The binder covers a mostly helical surface of an EthD domain-containing protein from Pleosporales, where leucines and a histidine lie among polar and acidic side chains. It is a 77-residue minibinder that lays its helix along this surface, with its first two strands touching alongside.

Target sequence: MAATPATKYPVVLVTVATRKEGVTRAEFYKHNETYYAPLLEQKAGKVHPLAWNRLYHVDESEAPIGLSRVLIGSDSADDVFDWDCKGEMVFADELHLQQFITFMHSEEALVVLAEEEKFADPTKTKLLVMKRGGCEIGL

Starting binder: MKIKTEYKDNLFVQRASDDDDDEFIEIIIDKEKGIINLSYKLDGKSESITLEDTTENFLKVQSIFRKGFIKIWRKSK

Co-folded model of the target and the binder:
Amino acid sequence: MAATPATKYPVVLVTVATRKEGVTRAEFYKHNETYYAPLLEQKAGKVHPLAWNRLYHVDESEAPIGLSRVLIGSDSADDVFDWDCKGEMVFADELHLQQFITFMHSEEALVVLAEEEKFADPTKTKLLVMKRGGCEIGL
Amino acid sequence: MKIKTEYKDNLFVQRASDDDDDEFIEIIIDKEKGIINLSYKLDGKSESITLEDTTENFLKVQSIFRKGFIKIWRKSK
């Protein structure tokens, strides 16, 4: 039996999450990586994204020399980066995305929501379906 | 808080309500008719919306459902 390769771009959900008031960025990073992400994977099981890539802001004291806080373009672009974790969740197709969103609003996901509220503000979480480009350099 | 996710008779039902069913938010997808219905009763307001069953409309109604879902959940804590 031969597997048929994927025919097009997978579905991508870009997410932004914001830390809860009183939570430091370091605490937010630690909770999201250590407790939340493993819990989401455990509870979502087969409907978990194929990949979930996460980006965080760096503290100036934690960054390699000259890399933290480099903003190219505008000095006033703070609203575009007004998040604490930017993620990419990759799904095989639209059905997979729908199954995940359905799971996130199920009874089984209540423990995931409860964990999120310990370190993040779920009312500020934003999700946007996007298209992943290829590896080619655009012309 | 009561949560229901159910498939039966070509209907997909997703509902969240308080324990007394006084406030709720519900999605029903009818695969035979190809429609999605979103209904809610929250904060003294009631609404029912019917849309074509497309992925775009599914995501739109799920966005609204999530707001109601979190609101009911926070009241129940």

All structures and binding outcomes here are computed estimates, and none has been measured. Each trial edits the template, meaning the best design so far. Residues named with numbers up to 77 are the binder's, and those with higher numbers are the target's.

Trial 1 puts lysine in place of Phe69, a helix residue resting against target His105, Leu110 and Leu113. Would this variant be expected to bind less well than the template?

Prediction: No, about as well. Lys69 leaves the leucines but hydrogen bonds to His105 and the Met104 backbone, while binder Arg66 shifts toward Pro122 and Thr125. New polar contacts may offset the lost packing. The template stays unchanged.

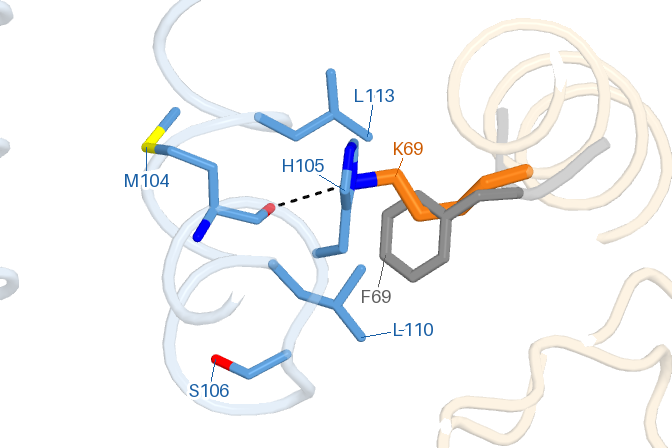
Lysine (orange) in place of Phe69 (gray), with target Met104, His105, Leu110 and Leu113 in blue. Dashes in these pictures mark polar contacts in a single prediction; only those that persist from model to model count as bonds in the text.

Trial 2 puts serine in place of Arg74, which forms salt bridges from the helix to target Glu117 and Asp121. Does this give better predicted affinity than the template has?

Prediction: No, about equal affinity. Ser74 makes no lasting contact, suggesting that these bridges add little, as is common near solvent. Arginine stays.

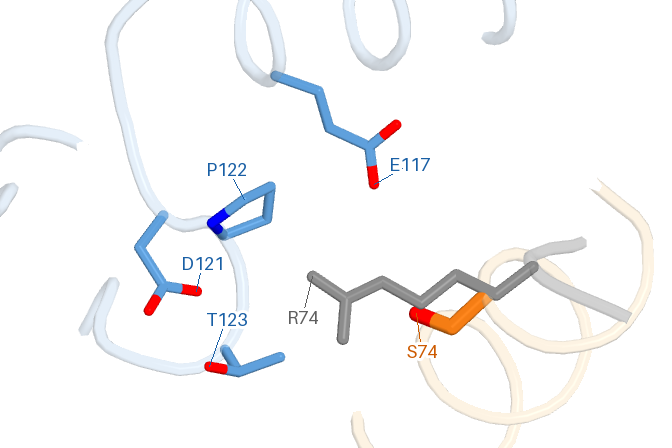
Serine in place of Arg74, with target Glu117 and Asp121.

Trial 3 puts tyrosine in place of Phe12, which leans on target Thr102 from the second strand. Is this an improvement over the template?

Prediction: No, it's on par. Tyr12 keeps the packing and adds a hydrogen bond to Thr102, perhaps merely replacing one with water. The edit is dropped.

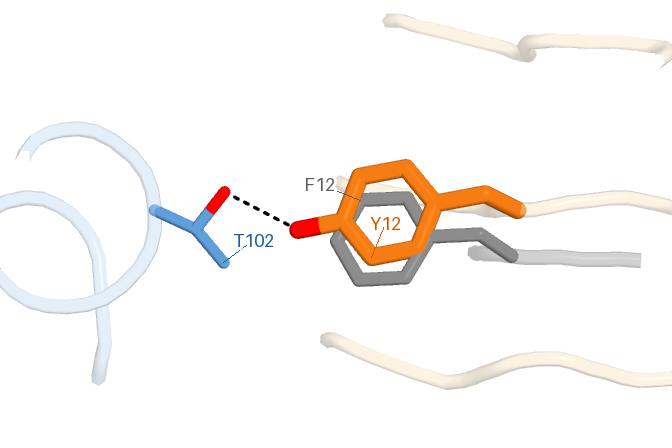
Tyrosine in place of Phe12, with target Thr102.

Trial 4 puts lysine in place of Arg74, the partner of target Glu117 and Asp121. Would modelled binding be weaker than the template's?

Prediction: No, about the same. Despite its charge, Lys74 loses the bridges and only grazes Thr123, again suggesting that they are dispensable. The template stands.

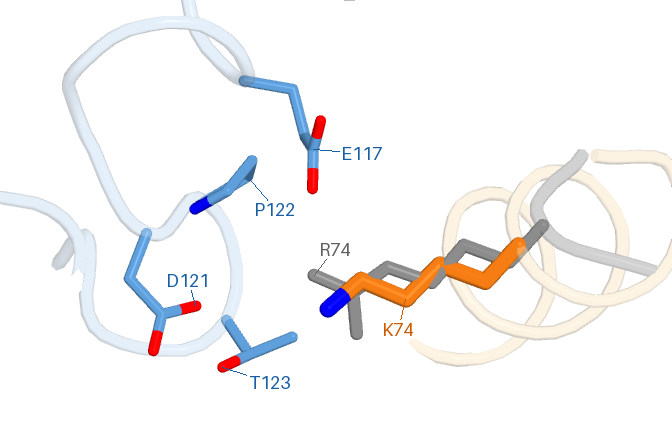
Lysine in place of Arg74, with target Glu117, Asp121 and Thr123.

Trial 5 puts leucine in place of Ile3, a first-strand residue lying against target Ser106, Glu107 and Leu110. Does this raise predicted affinity above the template's?

Prediction: No, poorer affinity. Leu3 keeps Glu107 and Leu110 but loses Ser106. Isoleucine branches closer to the backbone, which probably suits both the strand and this patch, and it stays.

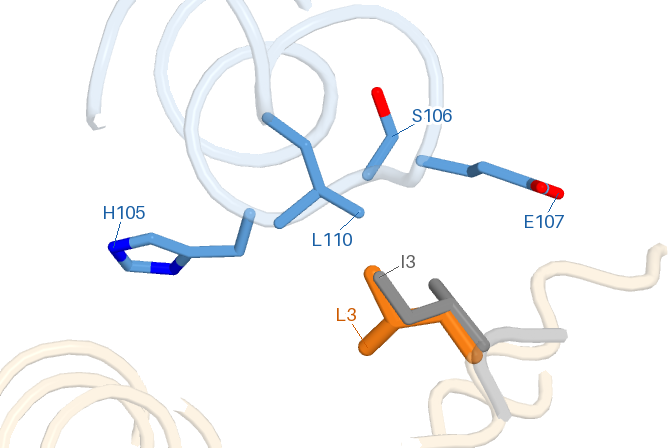
Leucine in place of Ile3, with target Ser106, Glu107 and Leu110.

Trial 6 puts arginine in place of Phe69, the ring against target His105, Leu110 and Leu113. Does this improve on the template?

Prediction: No, it's a step backward. Arg69 touches His105 and hydrogen bonds to the Met104 backbone but leaves the leucines, and binder Arg66 loses its bonds to His105 and Glu116. Since lysine is tolerated, arginine's bulkier tip may disturb its neighbor more. Phenylalanine stays.

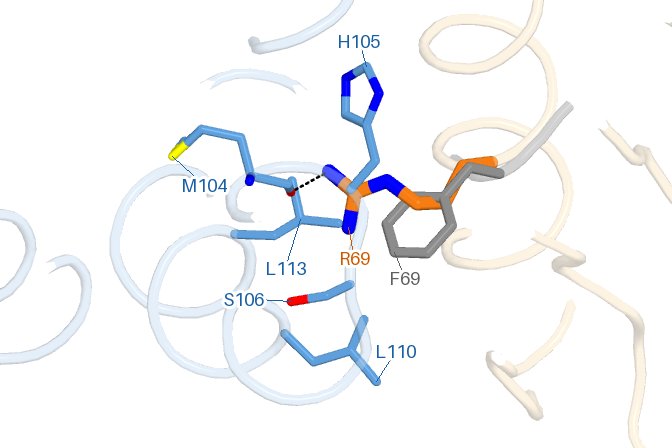
Arginine in place of Phe69, with target Met104, His105, Leu110 and Leu113.

Trial 7 puts asparagine in place of Lys77, the binder's end residue, which pairs with target Glu117. Would this variant be expected to bind less well than the template?

Prediction: No, about as well. Asn77 has no stable target contact, so this salt bridge also seems optional. The edit is not kept.

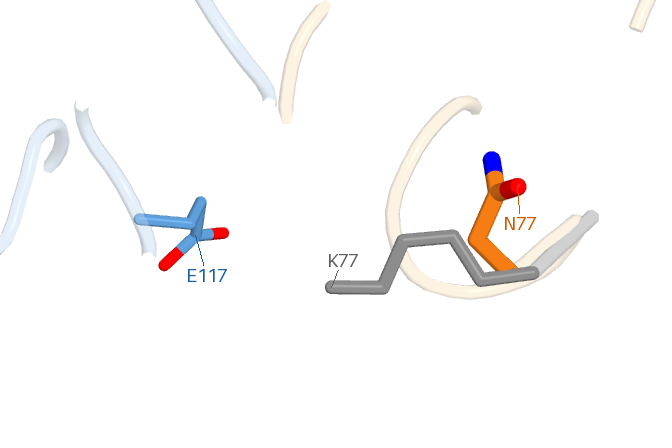
Asparagine in place of Lys77, with target Glu117.

Trial 8 puts alanine in place of Lys77, the same partner of target Glu117. Does this give better computed affinity than the template has?

Prediction: No, poorer affinity. Ala77 loses the bridge, but so does the tolerated asparagine, so the contacts don't explain the difference. Lysine stays.

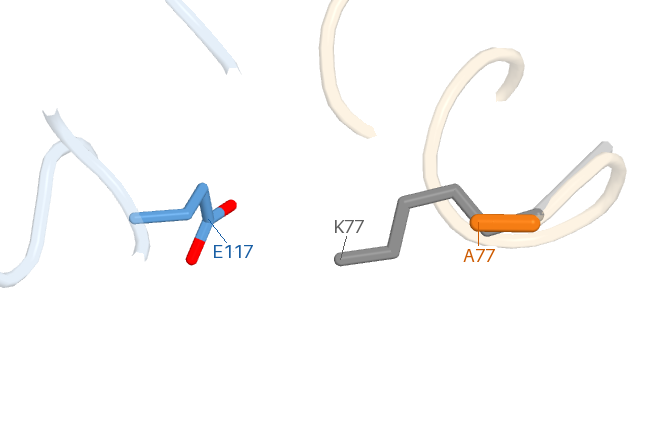
Alanine in place of Lys77, with target Glu117.

Trial 9 puts glutamine in place of Arg66, a mid-helix residue that presses against target His105, hydrogen bonds to it and forms a salt bridge with Glu116. Is this an improvement over the template?

Prediction: No, it's a large step backward. Gln66 retains only the His105 packing. Shorter and uncharged, it probably cannot supply arginine's network of polar contacts. The edit is discarded.

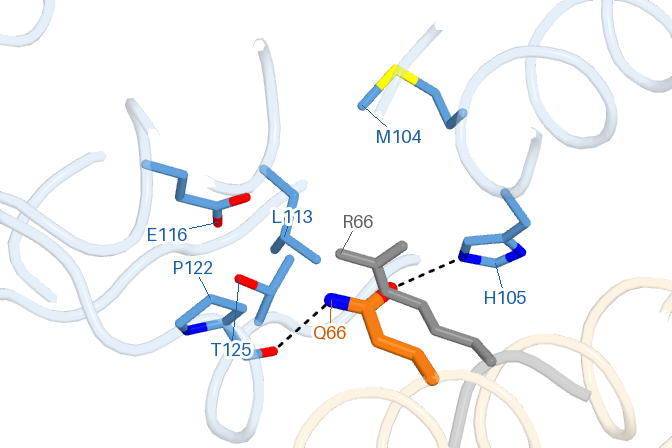
Glutamine in place of Arg66, with target His105 and Glu116.

Trial 10 puts phenylalanine in place of Ile70, which meets target Leu113 and Pro122 from the helix. Would modelled binding be weaker than the template's?

Prediction: Yes, weaker. Phe70 touches the same residues, while binder Arg66 loses its Glu116 bridge. That loss also occurs harmlessly in trial 2, so crowding by the ring may matter more. Isoleucine stays.

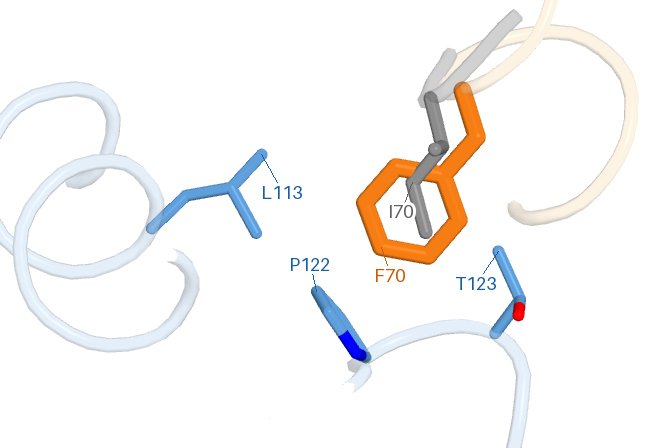
Phenylalanine in place of Ile70, with target Leu113 and Pro122.

Trial 11 puts phenylalanine in place of Thr55, which sits early in the helix, touching target Glu94 and hydrogen bonding to it and Gln98. Does this raise predicted affinity above the template's?

Prediction: Yes, better affinity. Phe55 lies across Glu94, Leu97 and Gln98, taking over Leu97 from binder Leu59. Burying the leucine and the carbon stems of its polar neighbors probably outweighs the lost hydrogen bonds. This variant becomes the template.

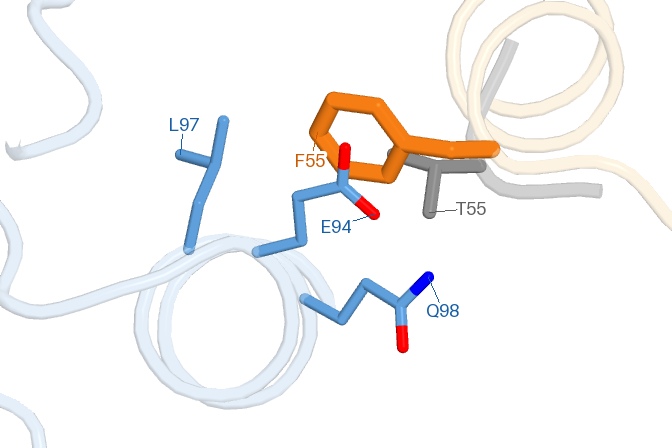
Phenylalanine in place of Thr55, with target Glu94, Leu97 and Gln98.

Trial 12 puts glutamate in place of Phe12, the strand residue covering target Thr102. Is this an improvement over the new template?

Prediction: No, it's a step backward. Glu12 makes no lasting contact. Given that tyrosine is tolerated, the position seems to prefer a ring against Thr102. Phenylalanine stays.

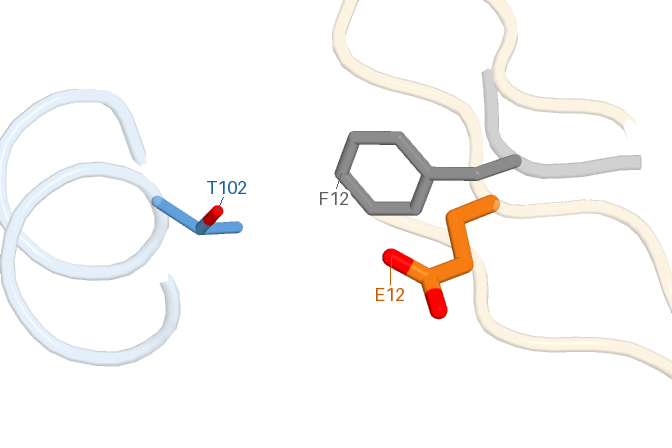
Glutamate in place of Phe12, with target Thr102.

Trial 13 puts phenylalanine in place of Trp73, which in this template rests on target Leu113, Ala114 and Glu117 from late in the helix. Would this variant be expected to bind less well?

Prediction: No, it would bind better. Phe73 settles on Leu110, Leu113 and Ala114. Binder Gln14 gains hydrogen bonds to the target backbone, while Lys77 loses its bridge. The smaller ring may fit this nonpolar patch more neatly. The edit joins Phe55 in the template.

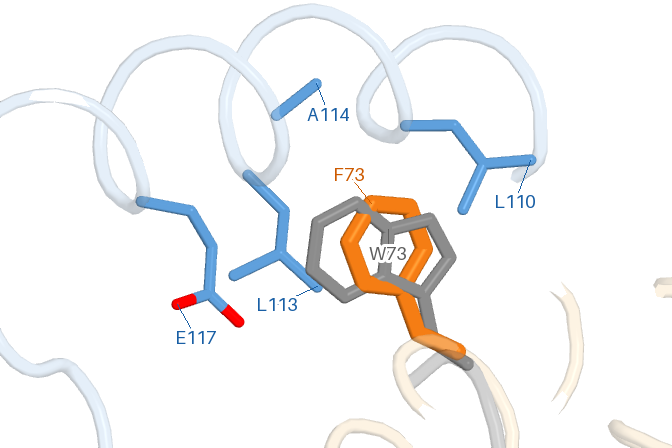
Phenylalanine in place of Trp73, with target Leu110, Leu113, Ala114 and Glu117.

Trial 14 puts phenylalanine in place of Gln14, a second-strand residue that touches target His105 and hydrogen bonds to the backbone there and at Thr102. Does this give better computed affinity than the template has?

Prediction: No, poorer affinity. Phe14 rests on Thr102, and binder Phe12 loses its contact there. The ring apparently displaces a neighbor while sacrificing hydrogen bonding. Glutamine stays.

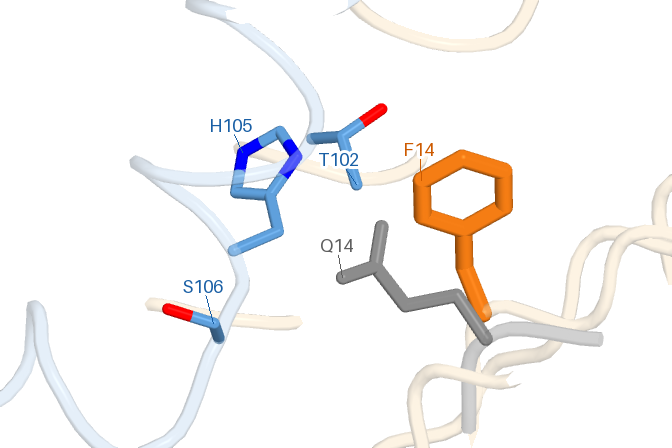
Phenylalanine in place of Gln14, with target Thr102 and His105.

Trial 15 puts tryptophan in place of Met1, which touches target Leu110 from the start of the binder. Does this improve on the template?

Prediction: No, it's a step backward. Trp1 still reaches only Leu110, and among other shifts, binder Gln14 loses its contacts with Thr102 and His105. The extra bulk may nudge the strands out of position. Methionine stays.

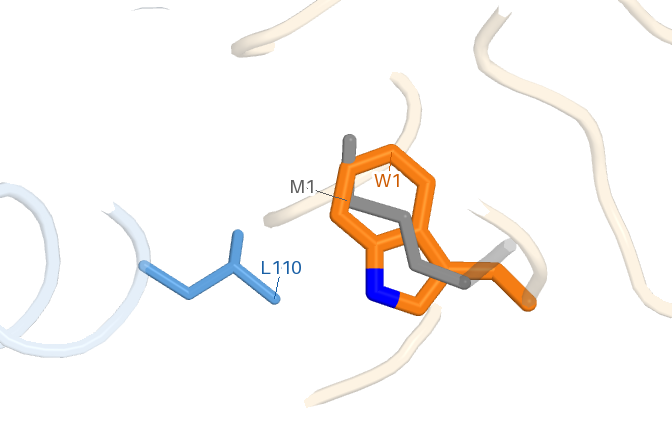
Tryptophan in place of Met1, with target Leu110.

Trial 16 puts alanine in place of Phe69, which still spans target His105, Leu110 and Leu113. Would modelled binding be weaker than the template's?

Prediction: Yes, far weaker. Ala69 has no stable contact with the target. It probably leaves a central gap, without the hydrogen bonds that lysine offers in exchange. The edit is discarded.

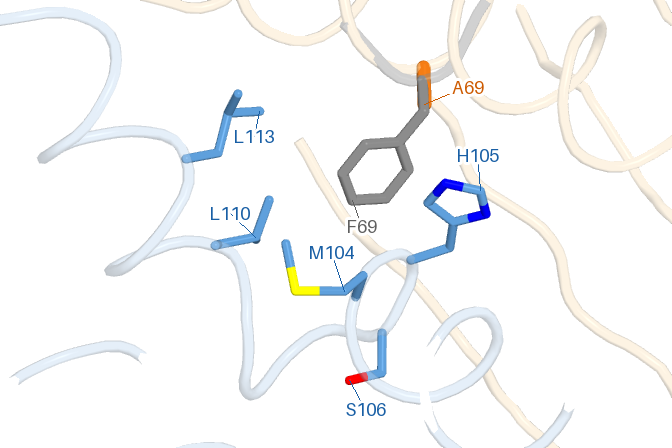
Alanine in place of Phe69, with target His105, Leu110 and Leu113.

Trial 17 puts tyrosine in place of Phe73, the ring on target Leu110, Leu113 and Ala114. Does this raise predicted affinity above the template's?

Prediction: No, about equal affinity. Tyr73 keeps those contacts and also reaches Glu117, which seems to add little. Phenylalanine stays.

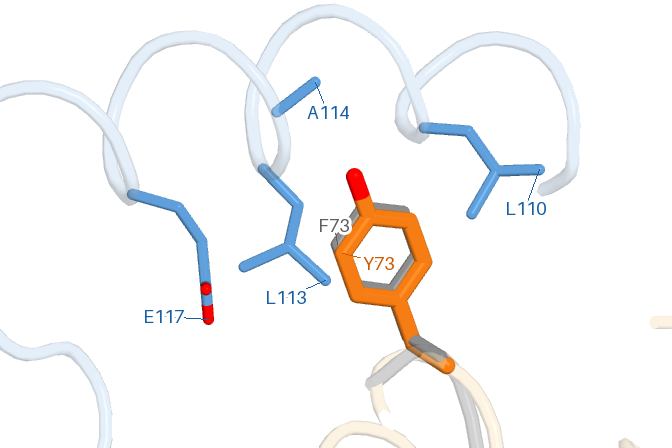
Tyrosine in place of Phe73, with target Leu110, Leu113, Ala114 and Glu117.

Trial 18 puts isoleucine in place of Thr5, a first-strand residue that only brushes target Thr102 and Ser106. Is this an improvement over the template?

Prediction: Yes, an improvement. Ile5 sits against both residues, and binder Gln14 trades its earlier contacts for a hydrogen bond to His105. Isoleucine keeps the branching that suits a strand and probably fills the space better. The edit enters the template.

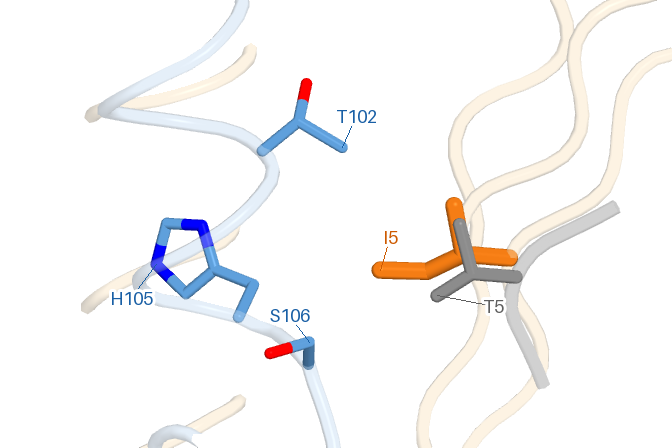
Isoleucine in place of Thr5, with target Thr102, His105 and Ser106.

Trial 19 puts tyrosine in place of Phe73, still on target Leu110, Leu113 and Ala114, now with Ile5 present. Would this variant be expected to bind less well than the template?

Prediction: No, about as well. Tyr73 again adds Glu117, while binder Ile70 loses Leu113. The ring seems to matter more than the hydroxyl, and the edit is dropped.

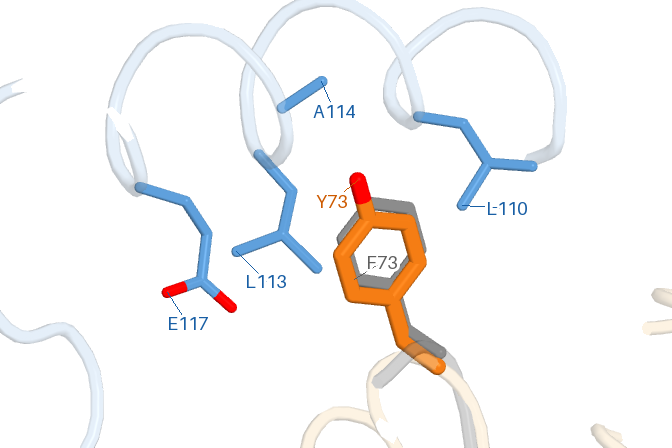
Tyrosine in place of Phe73, with target Leu110, Leu113, Ala114 and Glu117.

The best design overall carries isoleucine in place of Thr5, phenylalanine in place of Thr55 and phenylalanine in place of Trp73. It is predicted to bind far better than the starting binder, with a confidently modelled interface.

Final binder: MKIKIEYKDNLFVQRASDDDDDEFIEIIIDKEKGIINLSYKLDGKSESITLEDTFENFLKVQSIFRKGFIKIFRKSK

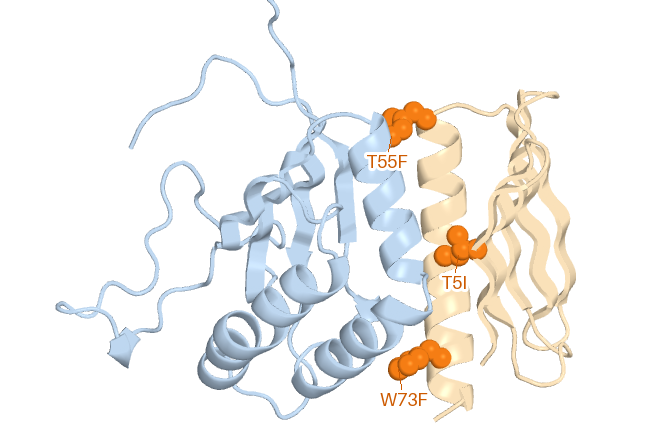
The final complex, with the target pale blue, the binder pale orange and the side chains that differ from the start as orange spheres.

The predictions favor a binder whose helix surrounds target His105 and covers the nearby leucines. Arg66 and Phe69 appear to carry this center, since glutamine at 66 and alanine at 69 bring the largest losses. Position 66 suits a long, positive side chain that reaches Met104, His105 and Glu116. Position 69 suits an aromatic ring, although lysine, unlike arginine, is tolerated. Phe58, Leu59, Gln62 and Phe65 also touch the target but are untested.

Around that center, the predictions favor nonpolar side chains of fitting size: phenylalanine at 55 over target Leu97, phenylalanine or tyrosine at 73 and 12, and isoleucine at 3, 5 and 70. Position 14 does better with glutamine, which can hydrogen bond, than with phenylalanine. The salt bridges from 74 and 77 appear optional, though alanine at 77 fares worse. The predictions argue against cutting back the central side chains, adding bulk at 1 or 70, moving the branch at 3, or placing a negative charge at 12.